A minibinder for the fibronectin type-III domain of receptor-type tyrosine-protein phosphatase S

The starting design is a 94-residue minibinder that lays its first strand alongside a strand of its target, a fibronectin type-III domain of human receptor-type tyrosine-protein phosphatase S. All structures and effects on binding described here are computed, with nothing measured.

Target sequence: VLGRPTLSVQQTPEGSLLARWEPPAGTAEDQVLGYRLQFGREDSTPLATLEFPPSEDRYTASGVHKGATYVFRLAARSRGGLGEEAAEVLSIPEDTPRG

Starting design: NGLIVLFYLMPKAAKKIKKTFEKNLSPEIVKRLMPSKGILRMSVAMAQRIAELVAKYLGLKEGLSIVDAMSKVIEFFLNDKKDIIKELLKVFAQ

The predicted pose of the binder on its target:
């Protein structure tokens, strides 16, 4: 299995959340068969699970609410299976500075 | 043809939703939507249509993310909110 990818999540000027990722350090290009992203509210169900091809490196979540906390979890898939998970927790402020 | 989303559901919610689907939808549609235990499968486009319907039902002008909408869908099914369940079934049947 592969190691933990690099995952970042930030709020866009429009108020959506943009998740971006990079393959785990030291990973050859052809080792990554895809990425599994899970997204949802902190301490809540359901979690949405999306499978991305290896060529994709981002996902935008729209319709998020001020004052809510969202969790993103991402792992790279290889021939050995699902790798180590990166996680980002983002709390959306009640007042967005950029917007 | 589009991106697929899976929602992993708690057992109670999964059982309730599956029962309601079985009573109201063809077996082929139920198998498509719930192909394995505890999983609700759909296209992102369908999830977005559900989010729009739920946001409209709740009067939320800003809309809802697909996870926030699905959380409300689960609540509606668990509480037998028949009016919105009827409308949701129309979307799920597509």
């Amino acid at each position: 299995v592969l190691g933990r990818p690099t995952l970042s999540v930030q709020q866009t000027p429009e108020g959506s959340l943009l998740a971006r990722w990079e393959p785990p350090a030291g990973t050859a290009e052809d080792q990554v068969l895809g990425y599994r992203l899970q997204f949802g509210r902190e301490d809540s169900t359901p979690l949405a699970t999306l499978e991305f091809p290896p060529s994709e490196d981002r996902y935008t979540a729209s319709g998020v609410h001020k004052g809510a906390t969202y969790v993103f979890r991402l792992a790279a898939r290889s021939r050995g299976g699902l790798g180590e998970e990166a996680a980002e927790v983002l709390s959306i402020p009640e007042d967005t500075p950029r917007g | 043809n589009g991106l697929i989303v899976l929602f992993y559901l708690m057992p109670k919610a999964a059982k309730k939703i599956k029962k309601t689907f079985e009573k109201n939808l063809s077996p082929e549609i139920v198998k498509r939507l719930m192909p394995s235990k505890g999983i609700l499968r759909m296209s992102v486009a369908m999830a977005q249509r559900i989010a729009e319907l739920v946001a409209k039902y709740l009067g939320l002008k800003e809309g809802l993310s697909i996870v926030d909408a699905m959380s409300k869908v689960i609540e509606f099914f668990l509480n037998d909110k028949k009016d919105i369940i009827k409308e949701l079934l129309k979307v799920f049947a597509q």

In the binder's strand, Leu6 makes a backbone hydrogen bond with target Thr49, while Val5 and Phe7 together cover target Pro46, Ala48 and Leu50. From binder helix 4, Val67 rests on target Phe39, Gly40 and Ala48, and Met70 and Ile74 lie against target Pro46. Binder Asp68 forms a salt bridge with target Arg41 and a hydrogen bond with target Tyr70. Each mutant is made from the best design so far and compared with it.

1. Val5Ile, in the binder's strand, is expected to reduce affinity. Both side chains sit against target Ala48 and Leu50, so the added carbon finds no new partner. The space may already be filled by valine, which stays.

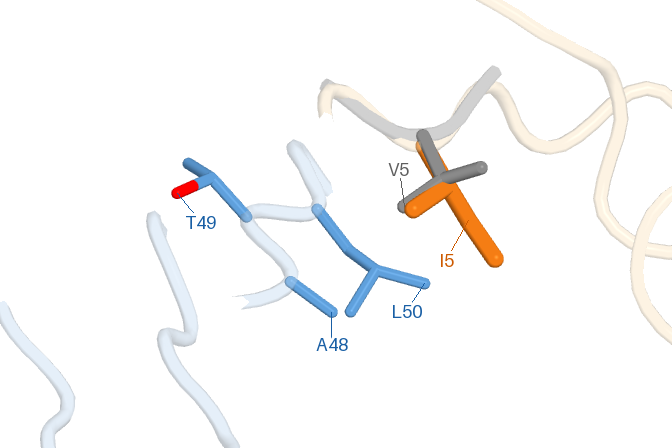
Val5Ile beside target Ala48, Thr49 and Leu50, with the old side chain in gray, the new one in orange and target residues in blue. In every panel, a dashed line is a polar contact in that particular model; the text goes by what most predictions agree on, which may be fewer bonds.

2. Leu3Tyr, in the loop before the binder's strand, leaves predicted affinity about the same. Leucine lies against target Phe52, whereas tyrosine meets target Pro53. One nonpolar contact seems to substitute for another, and leucine is kept.

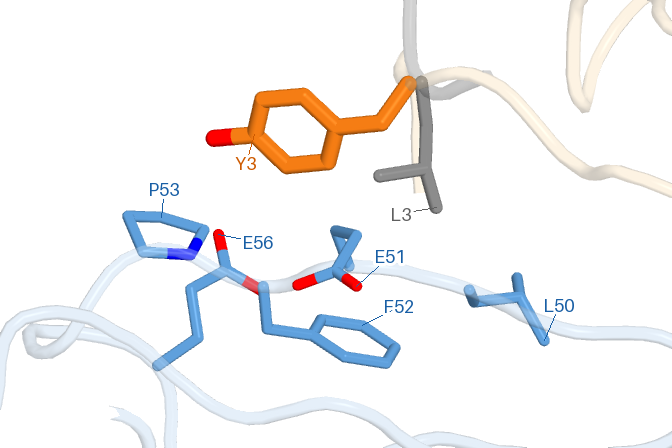
Leu3Tyr with target Leu50, Glu51, Phe52, Pro53 and Glu56.

3. Val67Tyr, in binder helix 4, is expected to reduce affinity greatly. Valine fits against target Phe39, Gly40 and Ala48, but the mutant cannot be placed reliably, so its contacts are unknown. A phenol ring is probably too large for this spot, and valine remains.

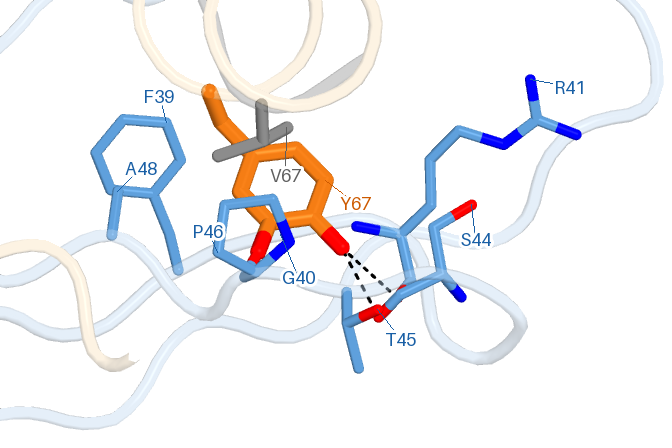
Val67Tyr among target residues including Phe39, Gly40, Arg41 and Ala48.

4. Further along helix 4, Ile74Gln is expected to enhance affinity. Isoleucine's nonpolar contact with target Pro46 gives way to a hydrogen bond with target Thr45, suggesting that a polar partner suits this part of the target loop. This mutant becomes the best design so far.

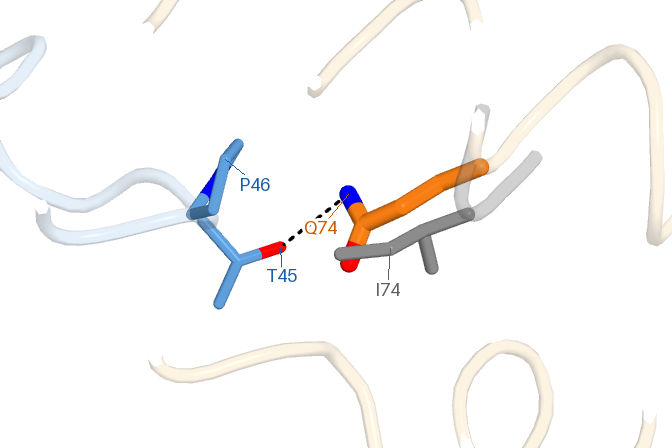
Ile74Gln next to target Thr45 and Pro46.

5. A reduction in affinity is expected from Met70Tyr, also in binder helix 4. Either residue leans on target Pro46, and the mutant adds a contact between binder Met10 and target Thr45. The contacts alone do not explain the loss, though a rigid ring may fit less well. Methionine stays.

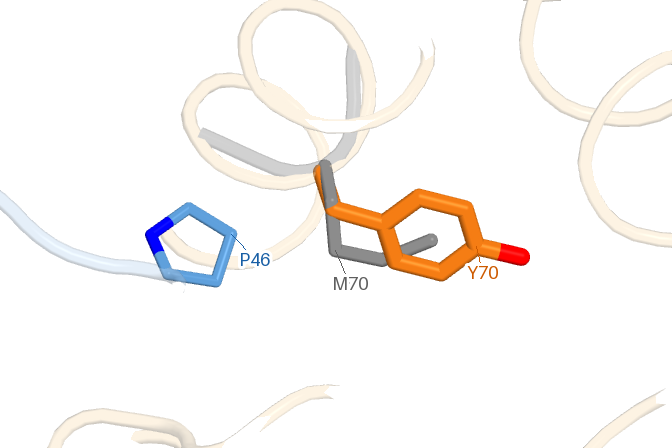
Binder mutation Met70Tyr beside target Pro46.

6. Val44His, in binder helix 3, is expected to enhance affinity. Valine only grazes target Leu50, while histidine both lies against target Tyr59 and hydrogen-bonds to it. The longer reach and polar ring plausibly outweigh a lost contact between binder Ile66 and target Phe39. His44 is carried forward with Gln74.

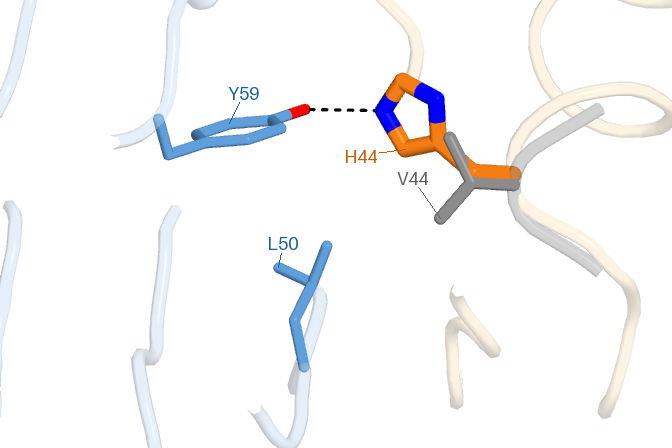
Val44His with target Leu50 and Tyr59.

7. With Leu3Ala, predicted affinity falls sharply. In the best design so far, this loop leucine covers target Leu50 and Phe52; alanine hardly reaches target Glu51 and Phe52, and binder Leu9 also loses its hold on target Pro46. The hydrophobic patch appears to need a sizeable side chain, so leucine is retained.

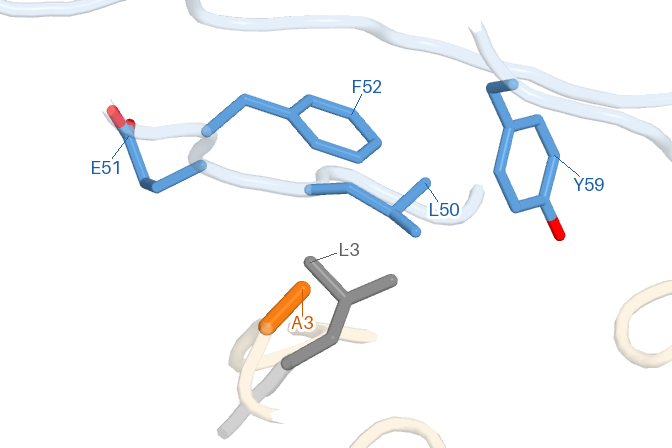
Leu3Ala near target Leu50, Glu51, Phe52 and Tyr59.

8. Tyr8Thr, in the binder's strand, is expected to enhance affinity. The backbone hydrogen bond with target Leu47 is present before and after, and binder Leu9 loses its close contact with target Pro46, so the contacts offer no clear reason. Threonine's preference for strands may help. Thr8 joins the best design so far.

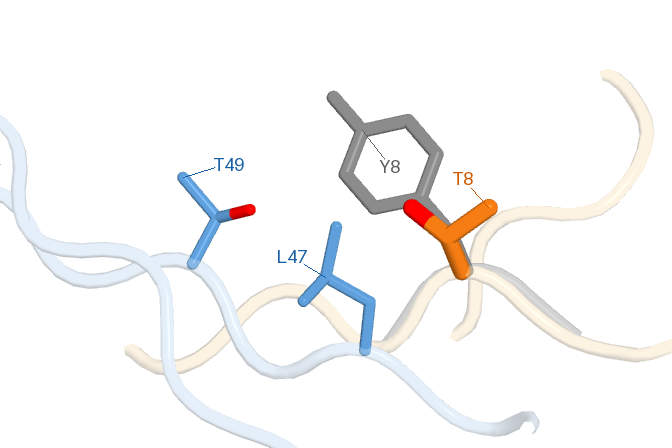
Tyr8Thr alongside target Leu47 and Thr49.

9. Val67Phe, in helix 4, is expected to reduce affinity by a large margin. The ring leaves valine's partners, target Phe39 and Ala48, keeps Gly40, and spreads over target Arg41, Ser44, Thr45 and Pro46. Binder Asp68 no longer rests on target Tyr70, and binder Gln74 loses its hydrogen bond with target Thr45. The bulk seems to disturb the seating of the helix, and the mutation is dropped.

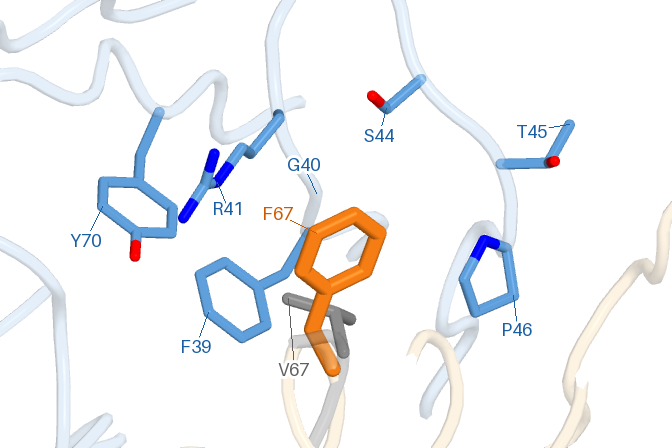
Val67Phe among target residues including Phe39, Gly40, Arg41, Pro46 and Tyr70.

10. Little change in affinity is expected from Gln74Glu in helix 4. Glutamate hydrogen-bonds to target Thr45 as glutamine does, which suggests that the bond matters more than the charge. Glutamine is kept.

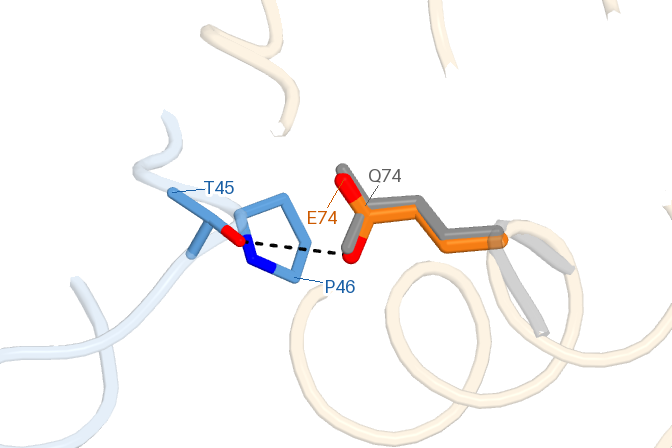
Gln74Glu beside target Thr45 and Pro46.

11. Ile4Tyr, in the binder's strand, is predicted to be roughly neutral. Both residues merely skim target Thr49, Leu50 and Glu51, so the ring apparently has little to engage. Isoleucine stays.

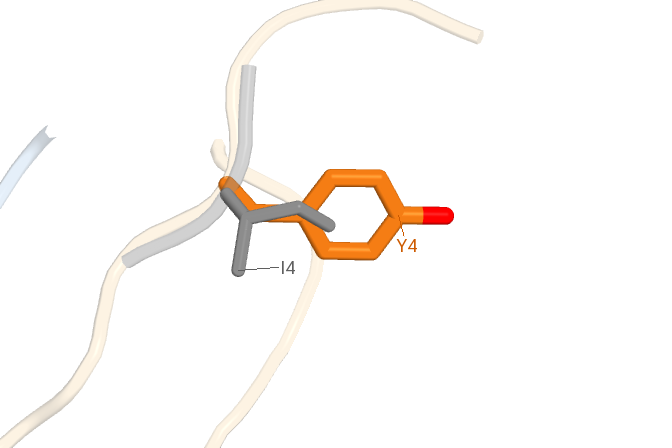
Ile4Tyr, with no target residue near enough to draw.

12. Met70Ile, in binder helix 4, is expected to leave affinity much as it is. Isoleucine preserves the contact with target Pro46, and either aliphatic side chain seems to suit the proline better than tyrosine does. The design keeps methionine.

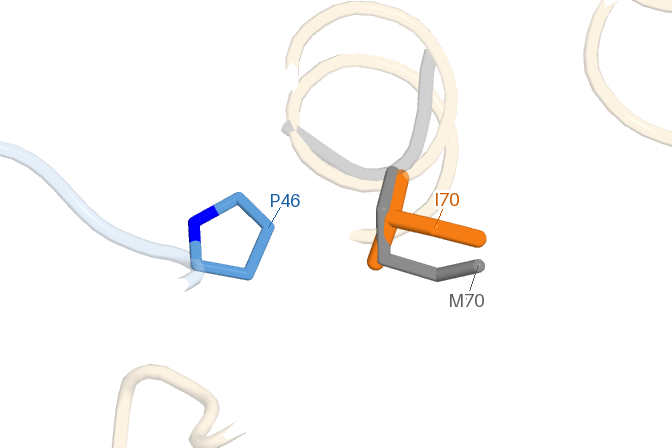
Binder mutation Met70Ile next to target Pro46.

13. For Ser65Thr, in the binder loop before helix 4, computed affinity holds about level. The backbone hydrogen bond with target Gly63 persists, and threonine also settles against target Phe39, Gly63, Val64 and Tyr70. These added contacts bring no evident benefit, and serine remains.

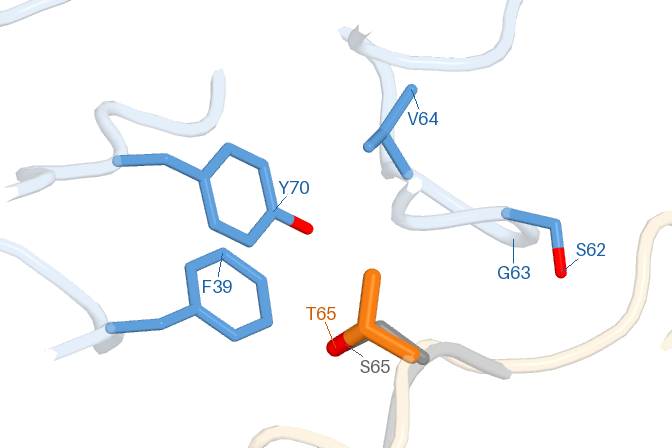
Binder mutation Ser65Thr with target Phe39, Ser62, Gly63, Val64 and Tyr70.

14. Ile4Leu is expected to make little difference to affinity. Like isoleucine, leucine has only glancing contact with target Thr49, Leu50 and Glu51. Together with the tyrosine mutant, this suggests a tolerant strand position. The mutation is not adopted.

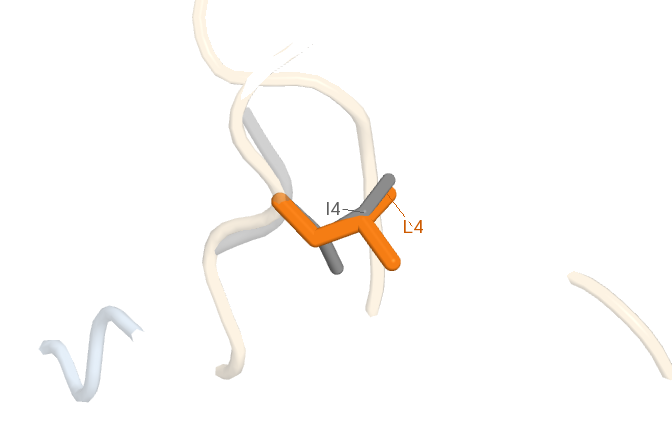
Ile4Leu, with no target residue within drawing distance.

15. Leu9Ala, in the loop after the binder's strand, is expected to reduce affinity. Leucine only brushes target Thr45 and Pro46, and alanine makes no lasting contact with the target. Those light contacts may count, or leucine may help shape the binder's own loop. It stays in place.

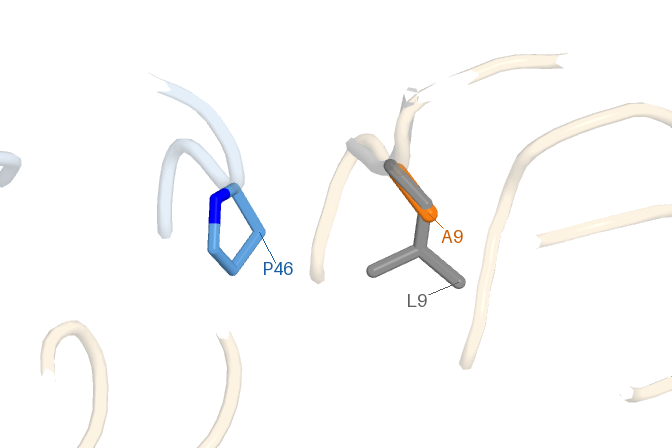
Leu9Ala near target Pro46.

16. Predicted affinity is essentially unchanged by Leu6Lys in the binder's strand. The hydrogen bond with target Thr49 runs between backbones and survives the swap, which probably explains why such different side chains serve equally. Leucine is retained.

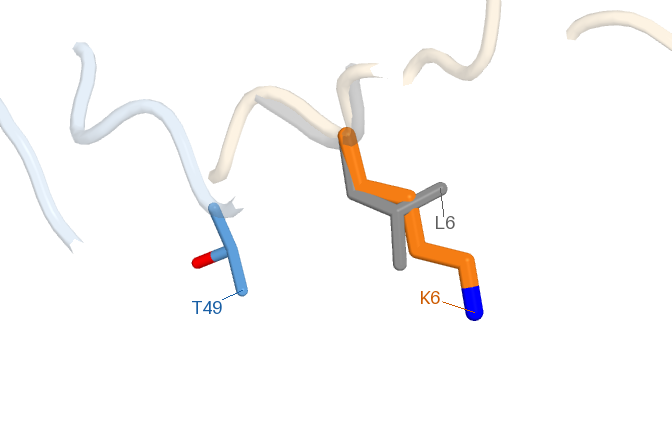
Leu6Lys alongside target Thr49.

17. At the next strand position, Phe7Val is expected to reduce affinity. Phenylalanine covers target Pro46 and Ala48, whereas valine scarcely reaches target Pro46 and Leu47. Binder Val5 also loses target Ala48, and binder Gln74 its hydrogen bond with target Thr45. New contacts from binder Ser65 to target Phe39 and from binder Ser71 to target Pro46 apparently cannot make up for the ring, so phenylalanine stays.

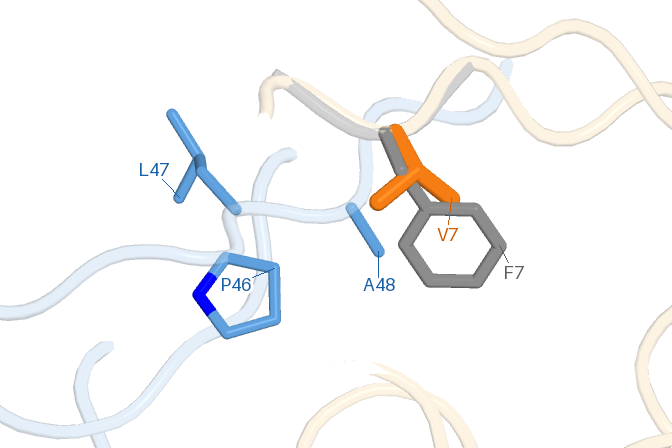
Phe7Val with target Pro46, Leu47 and Ala48.

18. Glu62Gln, in a binder loop, has no appreciable effect on expected affinity. Both side chains make only faint contact with target Gly63, so the charge seems to contribute little here. Glutamate is kept.

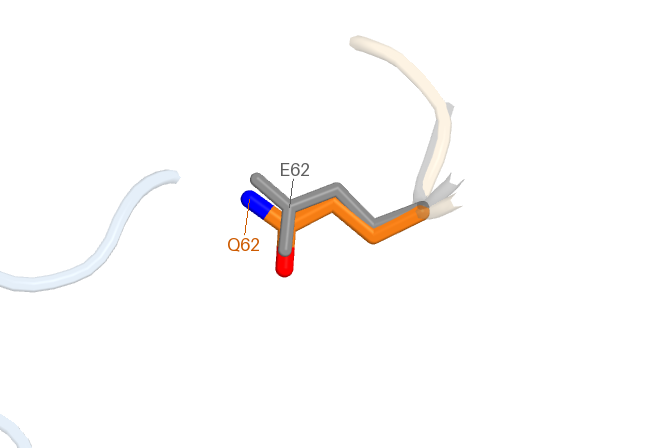
Binder mutation Glu62Gln, with no target residue close enough to show.

The best design overall carries Tyr8Thr, Val44His and Ile74Gln. Its interface is modelled with confidence, and together the mutations are expected to enhance affinity greatly over the start.

Final design: NGLIVLFTLMPKAAKKIKKTFEKNLSPEIVKRLMPSKGILRMSHAMAQRIAELVAKYLGLKEGLSIVDAMSKVQEFFLNDKKDIIKELLKVFAQ

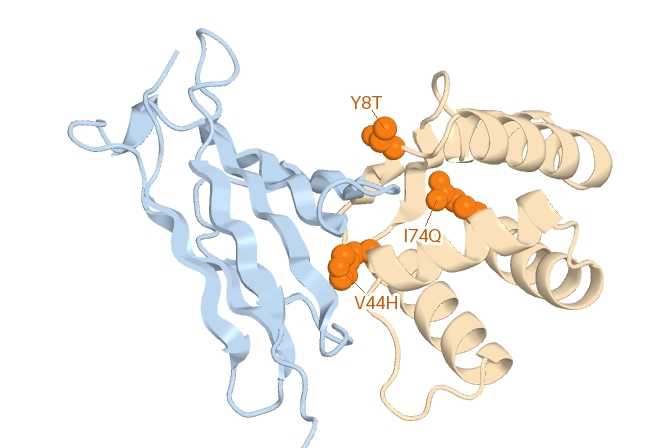
The final complex, with the target in pale blue, the binder in pale orange and side chains that differ from the start as orange spheres.

Against this target, the predictions favor a binder strand whose backbone pairs with target Leu47 and Thr49, supported by nonpolar side chains of matching size. That means a large residue such as leucine at binder position 3 for target Leu50 and Phe52, valine at 5 for target Ala48 and Leu50, and phenylalanine at 7 for target Pro46 and Ala48. Threonine is preferred to tyrosine at binder position 8. In helix 4, they favor a compact valine at 67 and methionine or isoleucine at 70.

Around this core, the favored polar partners are binder His44 for target Tyr59 and glutamine or glutamate at binder position 74 for target Thr45. Binder Asp68 keeps its links to target Arg41 and Tyr70, though no mutant tests it. Binder positions 4, 6, 62 and 65 tolerate the substitutions tried. The predictions weigh most heavily against an aromatic ring at binder position 67 or alanine at 3, and also against isoleucine at 5, valine at 7, alanine at 9 and tyrosine at 70.